User: The target is a Clostridium FeS cluster biogenesis domain-containing protein.

Target sequence: MTREQLEELLNSFIGKKIVIKMNSDYCSCITCMQLKSIEFSEGVKKSRVSSSFIKYSNVSISDEKGRFVIEYEDVENIKYKDTDRSQFYEFQLIYRDGTKIQFYSEEVF

Starting minibinder: MEIEEKEAFFKFENGEVKIKQKGDKLIIEFKEKDFILELDLKKLKIKRNIGFEFKIDDYLNMIKLENEEGESKVVYEIIKLQ

The two are predicted to dock like this:
Amino acid sequence: MTREQLEELLNSFIGKKIVIKMNSDYCSCITCMQLKSIEFSEGVKKSRVSSSFIKYSNVSISDEKGRFVIEYEDVENIKYKDTDRSQFYEFQLIYRDGTKIQFYSEEVF
Amino acid sequence: MEIEEKEAFFKFENGEVKIKQKGDKLIIEFKEKDFILELDLKKLKIKRNIGFEFKIDDYLNMIKLENEEGESKVVYEIIKLQ
């Protein structure tokens, strides 16, 4: 998956209320925001335990009071909603390690 | 073996963060943001760095799930904004 593909998907939700649901073997998270800003950040940081450097590629999505930051390079697959099935998310990111992040559109009243 | 249940709170003027522990599960909640994070401490092998931030009053709450050279860390920091 490219940065540009992910950016295009996320930009379609700017100004909308979204729910983000993340699941892995050790963690689950649900959070809601009215998506306002998308920021990509790439770089290198020094390991706190060794002298080596660690490359990172992050996407940050935020509203006025909250932010969610994840790595995006290890996304193995994108699964879009299938209206013939009981899938309710707009799209799902599937990571190589089995982590899944689902994005839902919530109606604003 | 009894499952120990504990609750703790970070209380602010306009909100609170609740931290619950039920056995091997750690749950961090912030109702004003509809935020719920659940961690399985027994299976905690973080393979992906993930961050959450939320502002309450003049305080930034930061939660980081990190893998540091094979060691999994959960870091919760509260920083007063200027």

Reply: All structures and binding effects here are computer predictions, not laboratory measurements.

User: The first round is I36L+G51M+K55L. These binder positions make backbone hydrogen bonds to target I30, V69 and K65, respectively. Do the mutations impair binding?

Reply: No, predicted binding improves, making this the best design so far. The backbone bonds persist, and M51 adds a side chain against target V69. That may help, though no mutation is isolated.

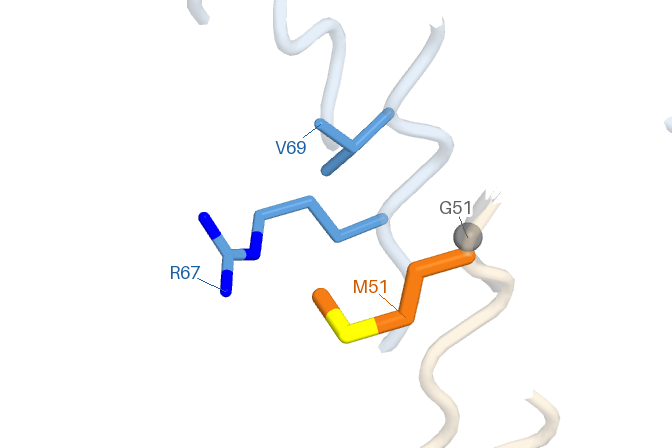
G51M near target R67 and V69, with the old side chain gray, the new orange and target residues blue. Dashes in these pictures mark polar contacts in a single prediction; the text follows the consensus of the predictions, so the two can differ.

User: Building on that, L37 touches target C29, and I50 contacts target M22, F68 and I70. Is binding preserved with L37M+I50F?

Reply: No, predicted binding falls sharply. The binder shifts, taking M37 to target C27 and F50 to target Y26. Leaving that hydrophobic cluster probably hurts, but either mutation could cause the move.

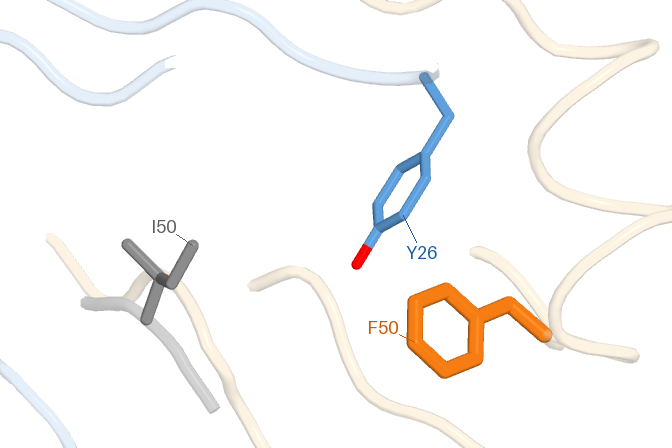
I50F near target Y26, with the old binder overlaid on the new pose.

User: F35 rests against target C29 and T31, and M51 against target V69. Does F35M+M51E bind more tightly than the best design so far?

Reply: No, far less tightly in the prediction. Although E51 gains a salt bridge to target R67, M35 loses target C29, where the aromatic ring may matter.

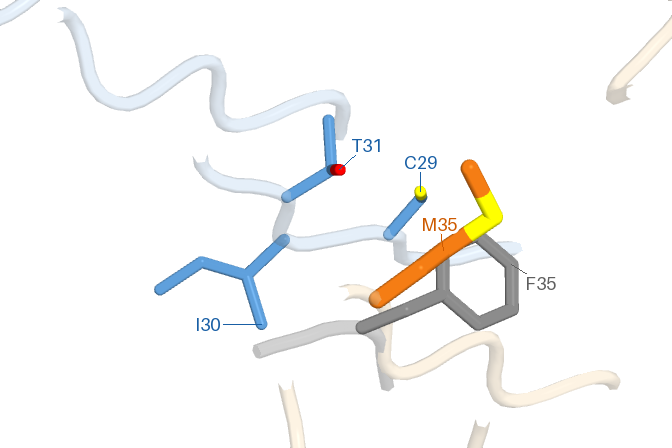
F35M beside target C29, I30 and T31.

User: L37 contacts target C29, while L65 grazes target C27. With L37W+L65Y, is binding predicted to drop?

Reply: Yes, steeply. W37 keeps its contact, Y65 has no lasting one, and binder L44 leaves target Y26. The larger rings may disturb the neighboring fit.

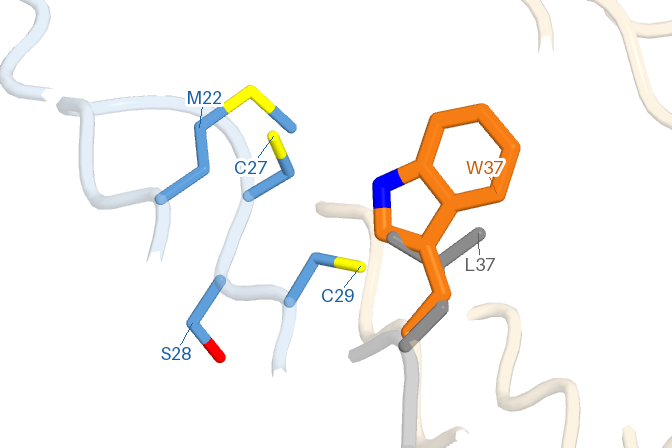
L37W near target M22, C27 and C29.

User: D34 touches target C32, F35 meets target C29 and T31, and E53 forms a salt bridge with target R67. Is D34E+F35W+E53A likely to reinforce the interaction?

Reply: No, it is predicted to undermine it badly. The pose shifts and E34 pairs with target K65, but W35 misses target C29 and A53 cannot make the salt bridge. Both losses could contribute.

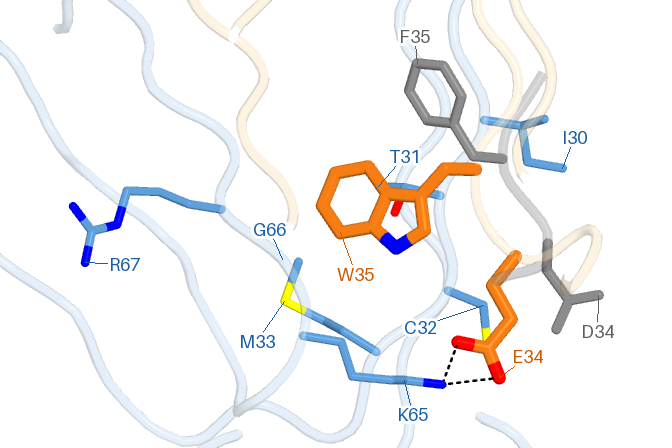
F35W and D34E near target T31, C32 and K65.

User: E38 bonds to the backbone of target S28, and L39 touches target C27. Does E38D+L39Q impair binding?

Reply: Yes, predicted binding is severely impaired, and the binder cannot be placed reliably. Aspartate is a poor strand former and glutamine is polar, so either might unsettle this strand.

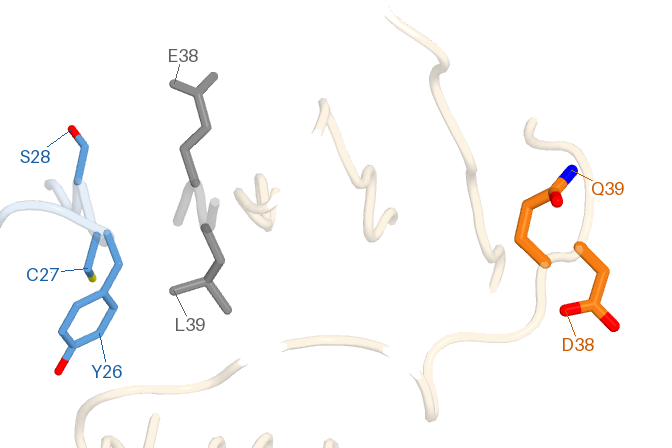
E38D and L39Q overlaid on the earlier pose near target Y26, C27 and S28.

User: K33 brushes target T31 and C32, and D40 bonds to the backbone of target Y26. Is binding preserved with K33D+D40K?

Reply: No, it is predicted to weaken. D33 has no stable contact, K40 bonds to target S28, and binder L36 moves from target I30 to C32. The strand pairing seems to slip by two residues.

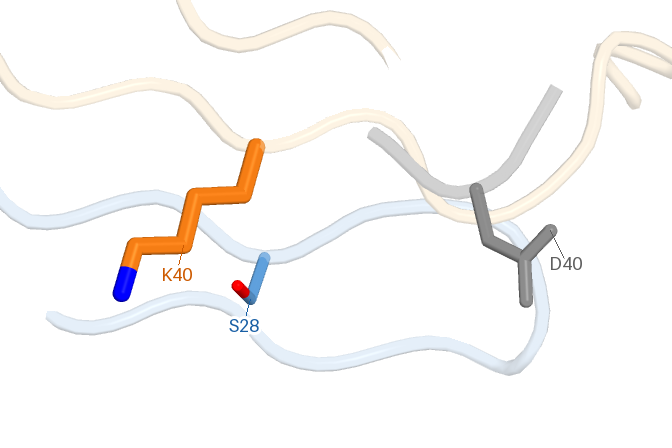
D40K near target S28, with the old binder overlaid on the new pose.

User: I50 sits against target M22, F68 and I70, E69 touches target R48 and V49, and E66 has no steady partner. Does I50F+E66F+E69D bind more tightly?

Reply: No, about as tightly in the prediction, so it is not adopted. F50 keeps the cluster and adds target I101, while F66 and D69 make no lasting contact. Gains and losses may cancel. Phenylalanine can fit here, which casts suspicion on L37M earlier.

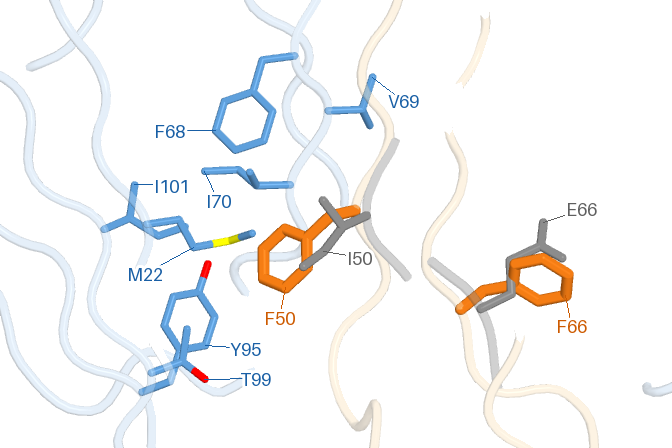
I50F and E66F, with target M22, F68, I70 and I101.

User: D34, L44 and L55 touch target C32, Y26 and K65, respectively. With D34S+L44A+L55F, is binding predicted to drop?

Reply: Yes, heavily. F55 retains its contacts, but S34 and A44 only skim the target. Less hydrophobic cover for target Y26 is one possible cause.

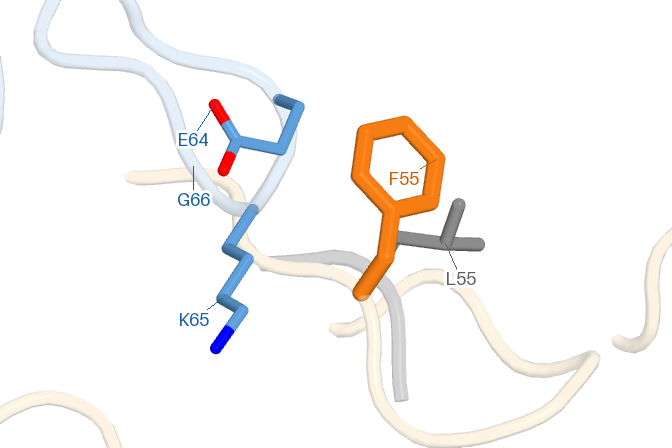
L55F near target E64, K65 and G66.

User: K33 brushes target T31 and C32, and K47 lies against target D97. Is K33Y+K47E likely to reinforce the interaction?

Reply: No, predicted binding stays about level, and the best design so far stands. Y33 meets target K65, while E47 puts a like charge beside target D97. These effects may offset, or both be minor.

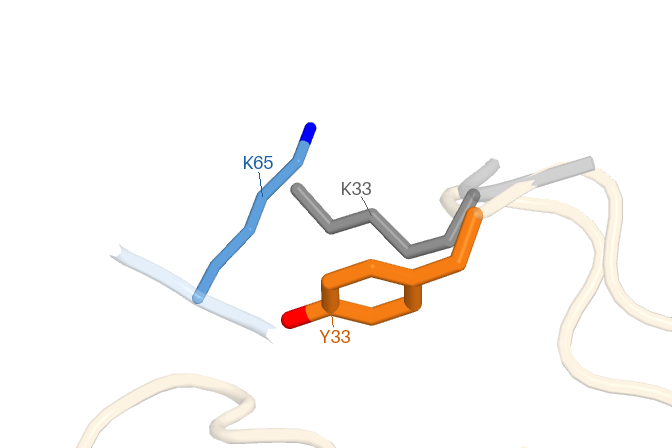
K33Y beside target K65.

User: Binder R48 forms salt bridges with target D74 and D97, among other contacts, and M51 touches target V69. Does R48P+M51L impair binding?

Reply: Yes, predicted binding is impaired. The pose shifts, P48 disengages, L51 only grazes target R48, and binder I50 loses target M22 and I70. The arginine may anchor this end through its charge.

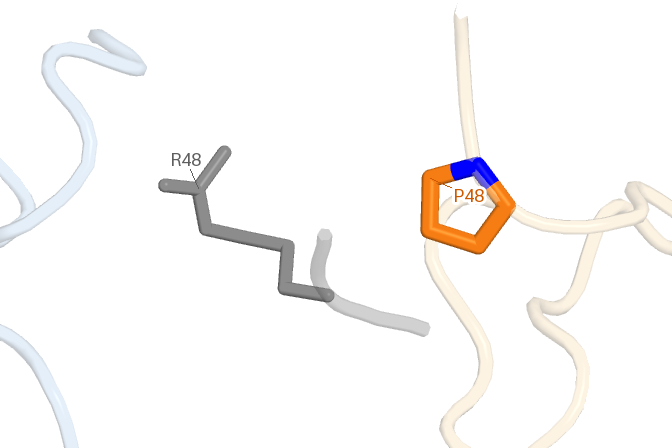
R48P, with the old binder overlaid on the new pose and no target residue near enough to draw.

User: L39, M51 and E53 contact target C27, V69 and R67, respectively. Is binding preserved with L39K+M51H+E53K?

Reply: No, predicted binding is greatly reduced, with no trustworthy placement. Plausibly, K53 repels target R67, and the other mutations weaken hydrophobic contacts.

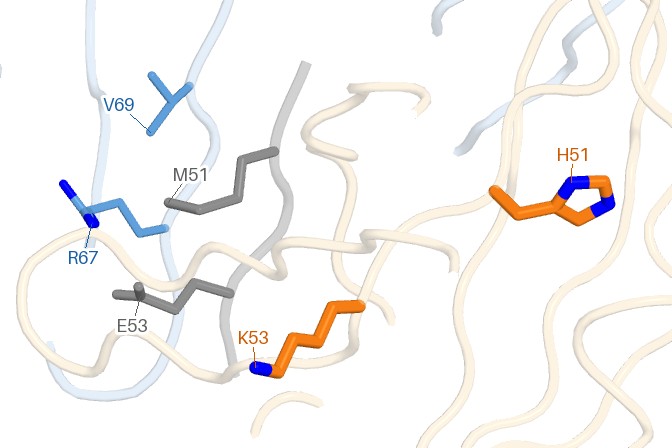
E53K and M51H overlaid on the earlier pose near target R67 and V69.

User: Binder R48 pairs with target D74 and D97, and F52 lies against target C29 and F68. Does R48K+F52M bind more tightly?

Reply: No, it is predicted to bind far less tightly. The binder shifts, and neither new residue holds a contact. Positive charge alone may not replace arginine, or the lost ring may be responsible.

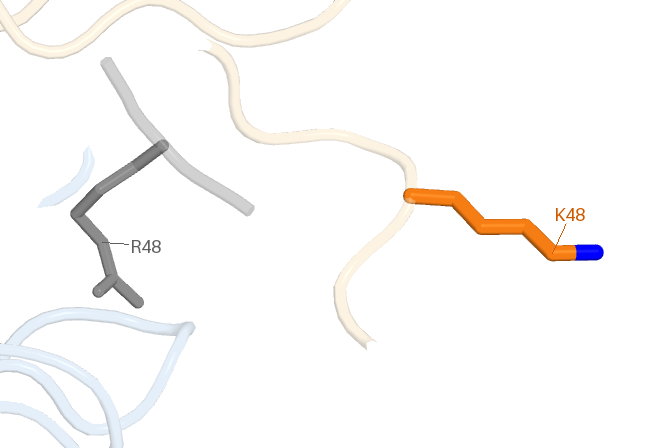
R48K, with the old binder overlaid on the new pose and no target residue in range.

User: F35 meets target C29 and T31, L44 target Y26, and M51 target V69. With F35A+L44I+M51E, is binding predicted to drop?

Reply: Yes, drastically, and the pose becomes uncertain. Losing hydrophobic surface on both contacting strands may explain it.

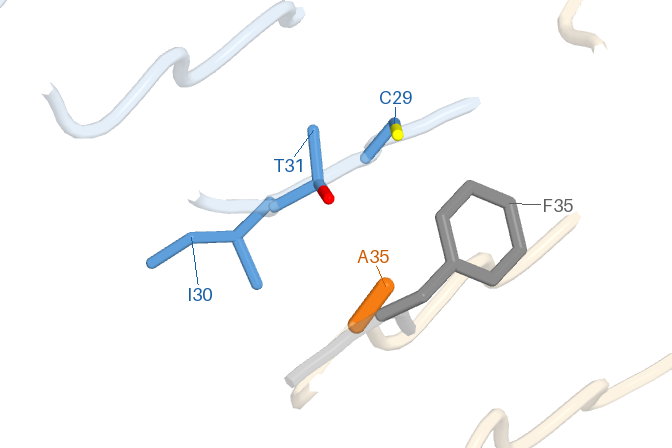
F35A near target C29, I30 and T31.

User: Binder K47 touches target D97, while binder R48 pairs with target D74 and D97, and E53 with target R67. Is K47A+R48M+E53R likely to reinforce the interaction?

Reply: No, predicted binding suffers greatly. In a shifted pose, A47 meets target Y26, M48 disengages and R53 pairs with target D97. The altered charges probably no longer suit the original alignment.

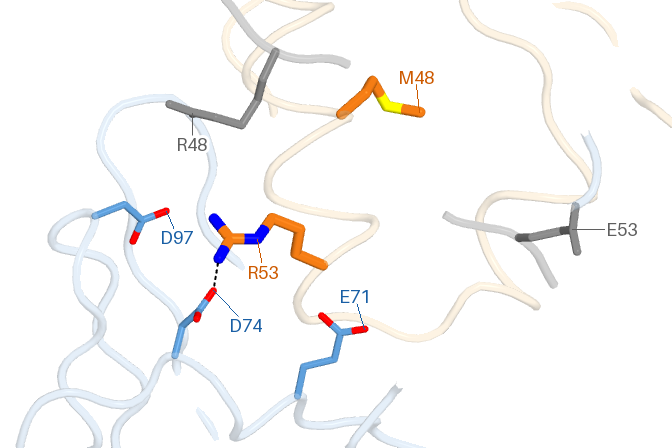
R48M and E53R near target E71, D74 and D97, with the old binder overlaid on the new pose.

User: N49 lightly touches target V69 to E71, E53 pairs with target R67, and F54 skims target T31, K65 and G66. Does N49Y+E53Y+F54D impair binding?

Reply: Yes, severely in the prediction. The binder shifts, Y49 meets target Y26, and Y53 and D54 lack steady partners. Losing the salt bridge or destabilizing the strand with aspartate could be responsible.

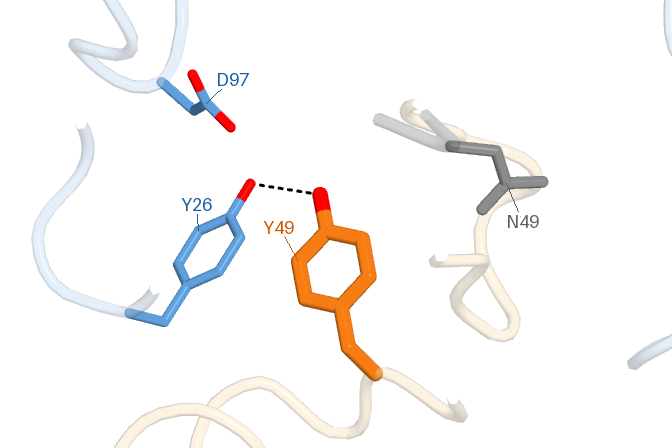
N49Y near target Y26 and D97, with the old binder overlaid on the new pose.

User: D34 touches target C32, and I50 contacts target M22, F68 and I70. Is binding preserved with D34G+I50F?

Reply: Preserved and improved, by prediction, so this becomes the best design so far. F50 adds target Y95 and I101, probably filling the hydrophobic patch better. G34 makes little contact, but its flexibility may permit the new backbone bond from binder K33 to target C32. Binder R48 keeps only its salt bridge to target D74. Neither mutation earns sole credit.

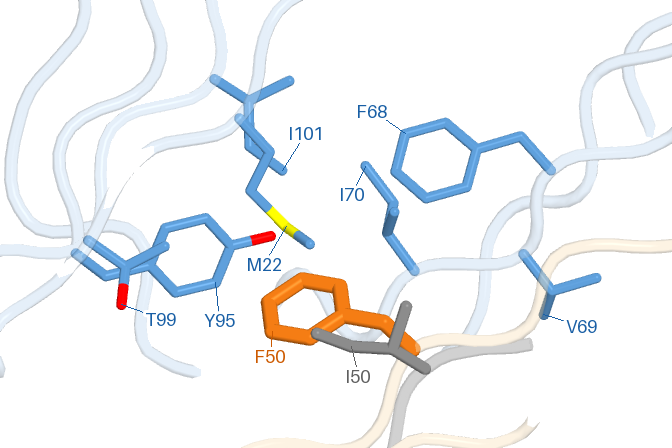
I50F among target M22, F68, I70, Y95 and I101.

User: In that design, binder R48 pairs with target D74, and F52 contacts target M22, C29 and F68. Does R48H+F52W bind more tightly?

Reply: No, predicted binding is much weaker. The binder takes a different pose, with neither new residue engaged. Histidine is shorter and mostly neutral, and tryptophan may be too bulky.

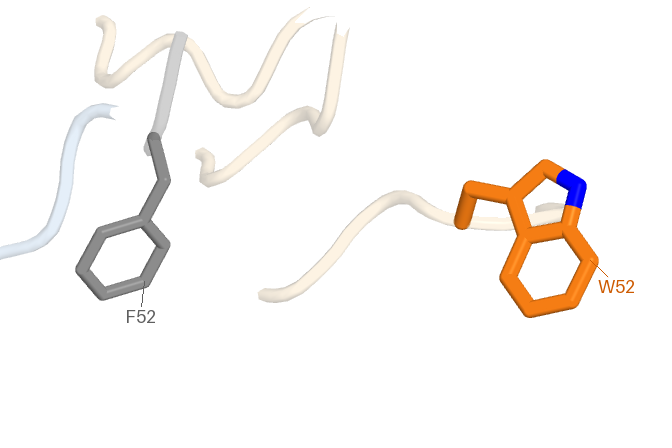
F52W, with the old binder overlaid on the new pose and no target residue close enough to show.

User: K42 has no steady contact, and binder R48 pairs with target D74. With K42E+R48H, is binding predicted to drop?

Reply: Yes, sharply. The pose again differs, and neither new residue engages. With F52 intact, losing arginine is the likelier cause, though K42E could contribute.

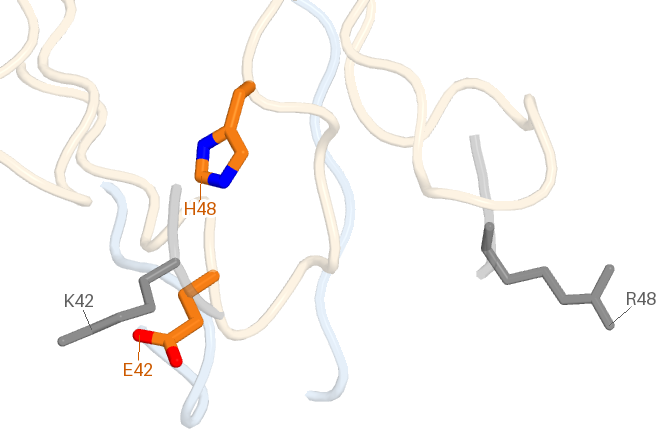
R48H and K42E, with the old binder overlaid on the new pose and no target residue nearby.

User: Which design is best overall, and what does this target want?

Reply: The best carries D34G+I36L+I50F+M51's methionine substitution (G51M)+K55L, with a confidently modelled interface and better predicted binding than the start: MEIEEKEAFFKFENGEVKIKQKGDKLIIEFKEKGFLLELDLKKLKIKRNFMFEFLIDDYLNMIKLENEEGESKVVYEIIKLQ

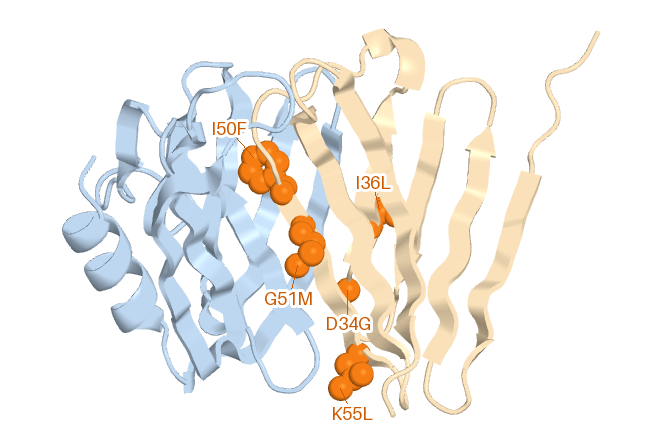
The final complex, with the target pale blue, the binder pale orange and mutated side chains as orange spheres.

The predictions favor two binder strands pairing with the target backbone: positions 36 to 40 along target Y26 to I30, and 49 to 55 along target K65 to E71.

They favor hydrophobic side chains along these strands: binder F35 and L37 at target C29, L39 and L44 around target Y26, M51 on target V69, and F50 and F52 against target M22 and F68. Complementary charges complete the interface, with binder R48 facing target D74 and binder E53 facing target R67.

Mutations came in groups, so individual roles are inferred. Still, the predictions discourage replacing binder F35, L37, R48, F52 or E53, putting polar residues at 39 or 51, and disturbing the strand alignment, which new salt bridges do not appear to make up for.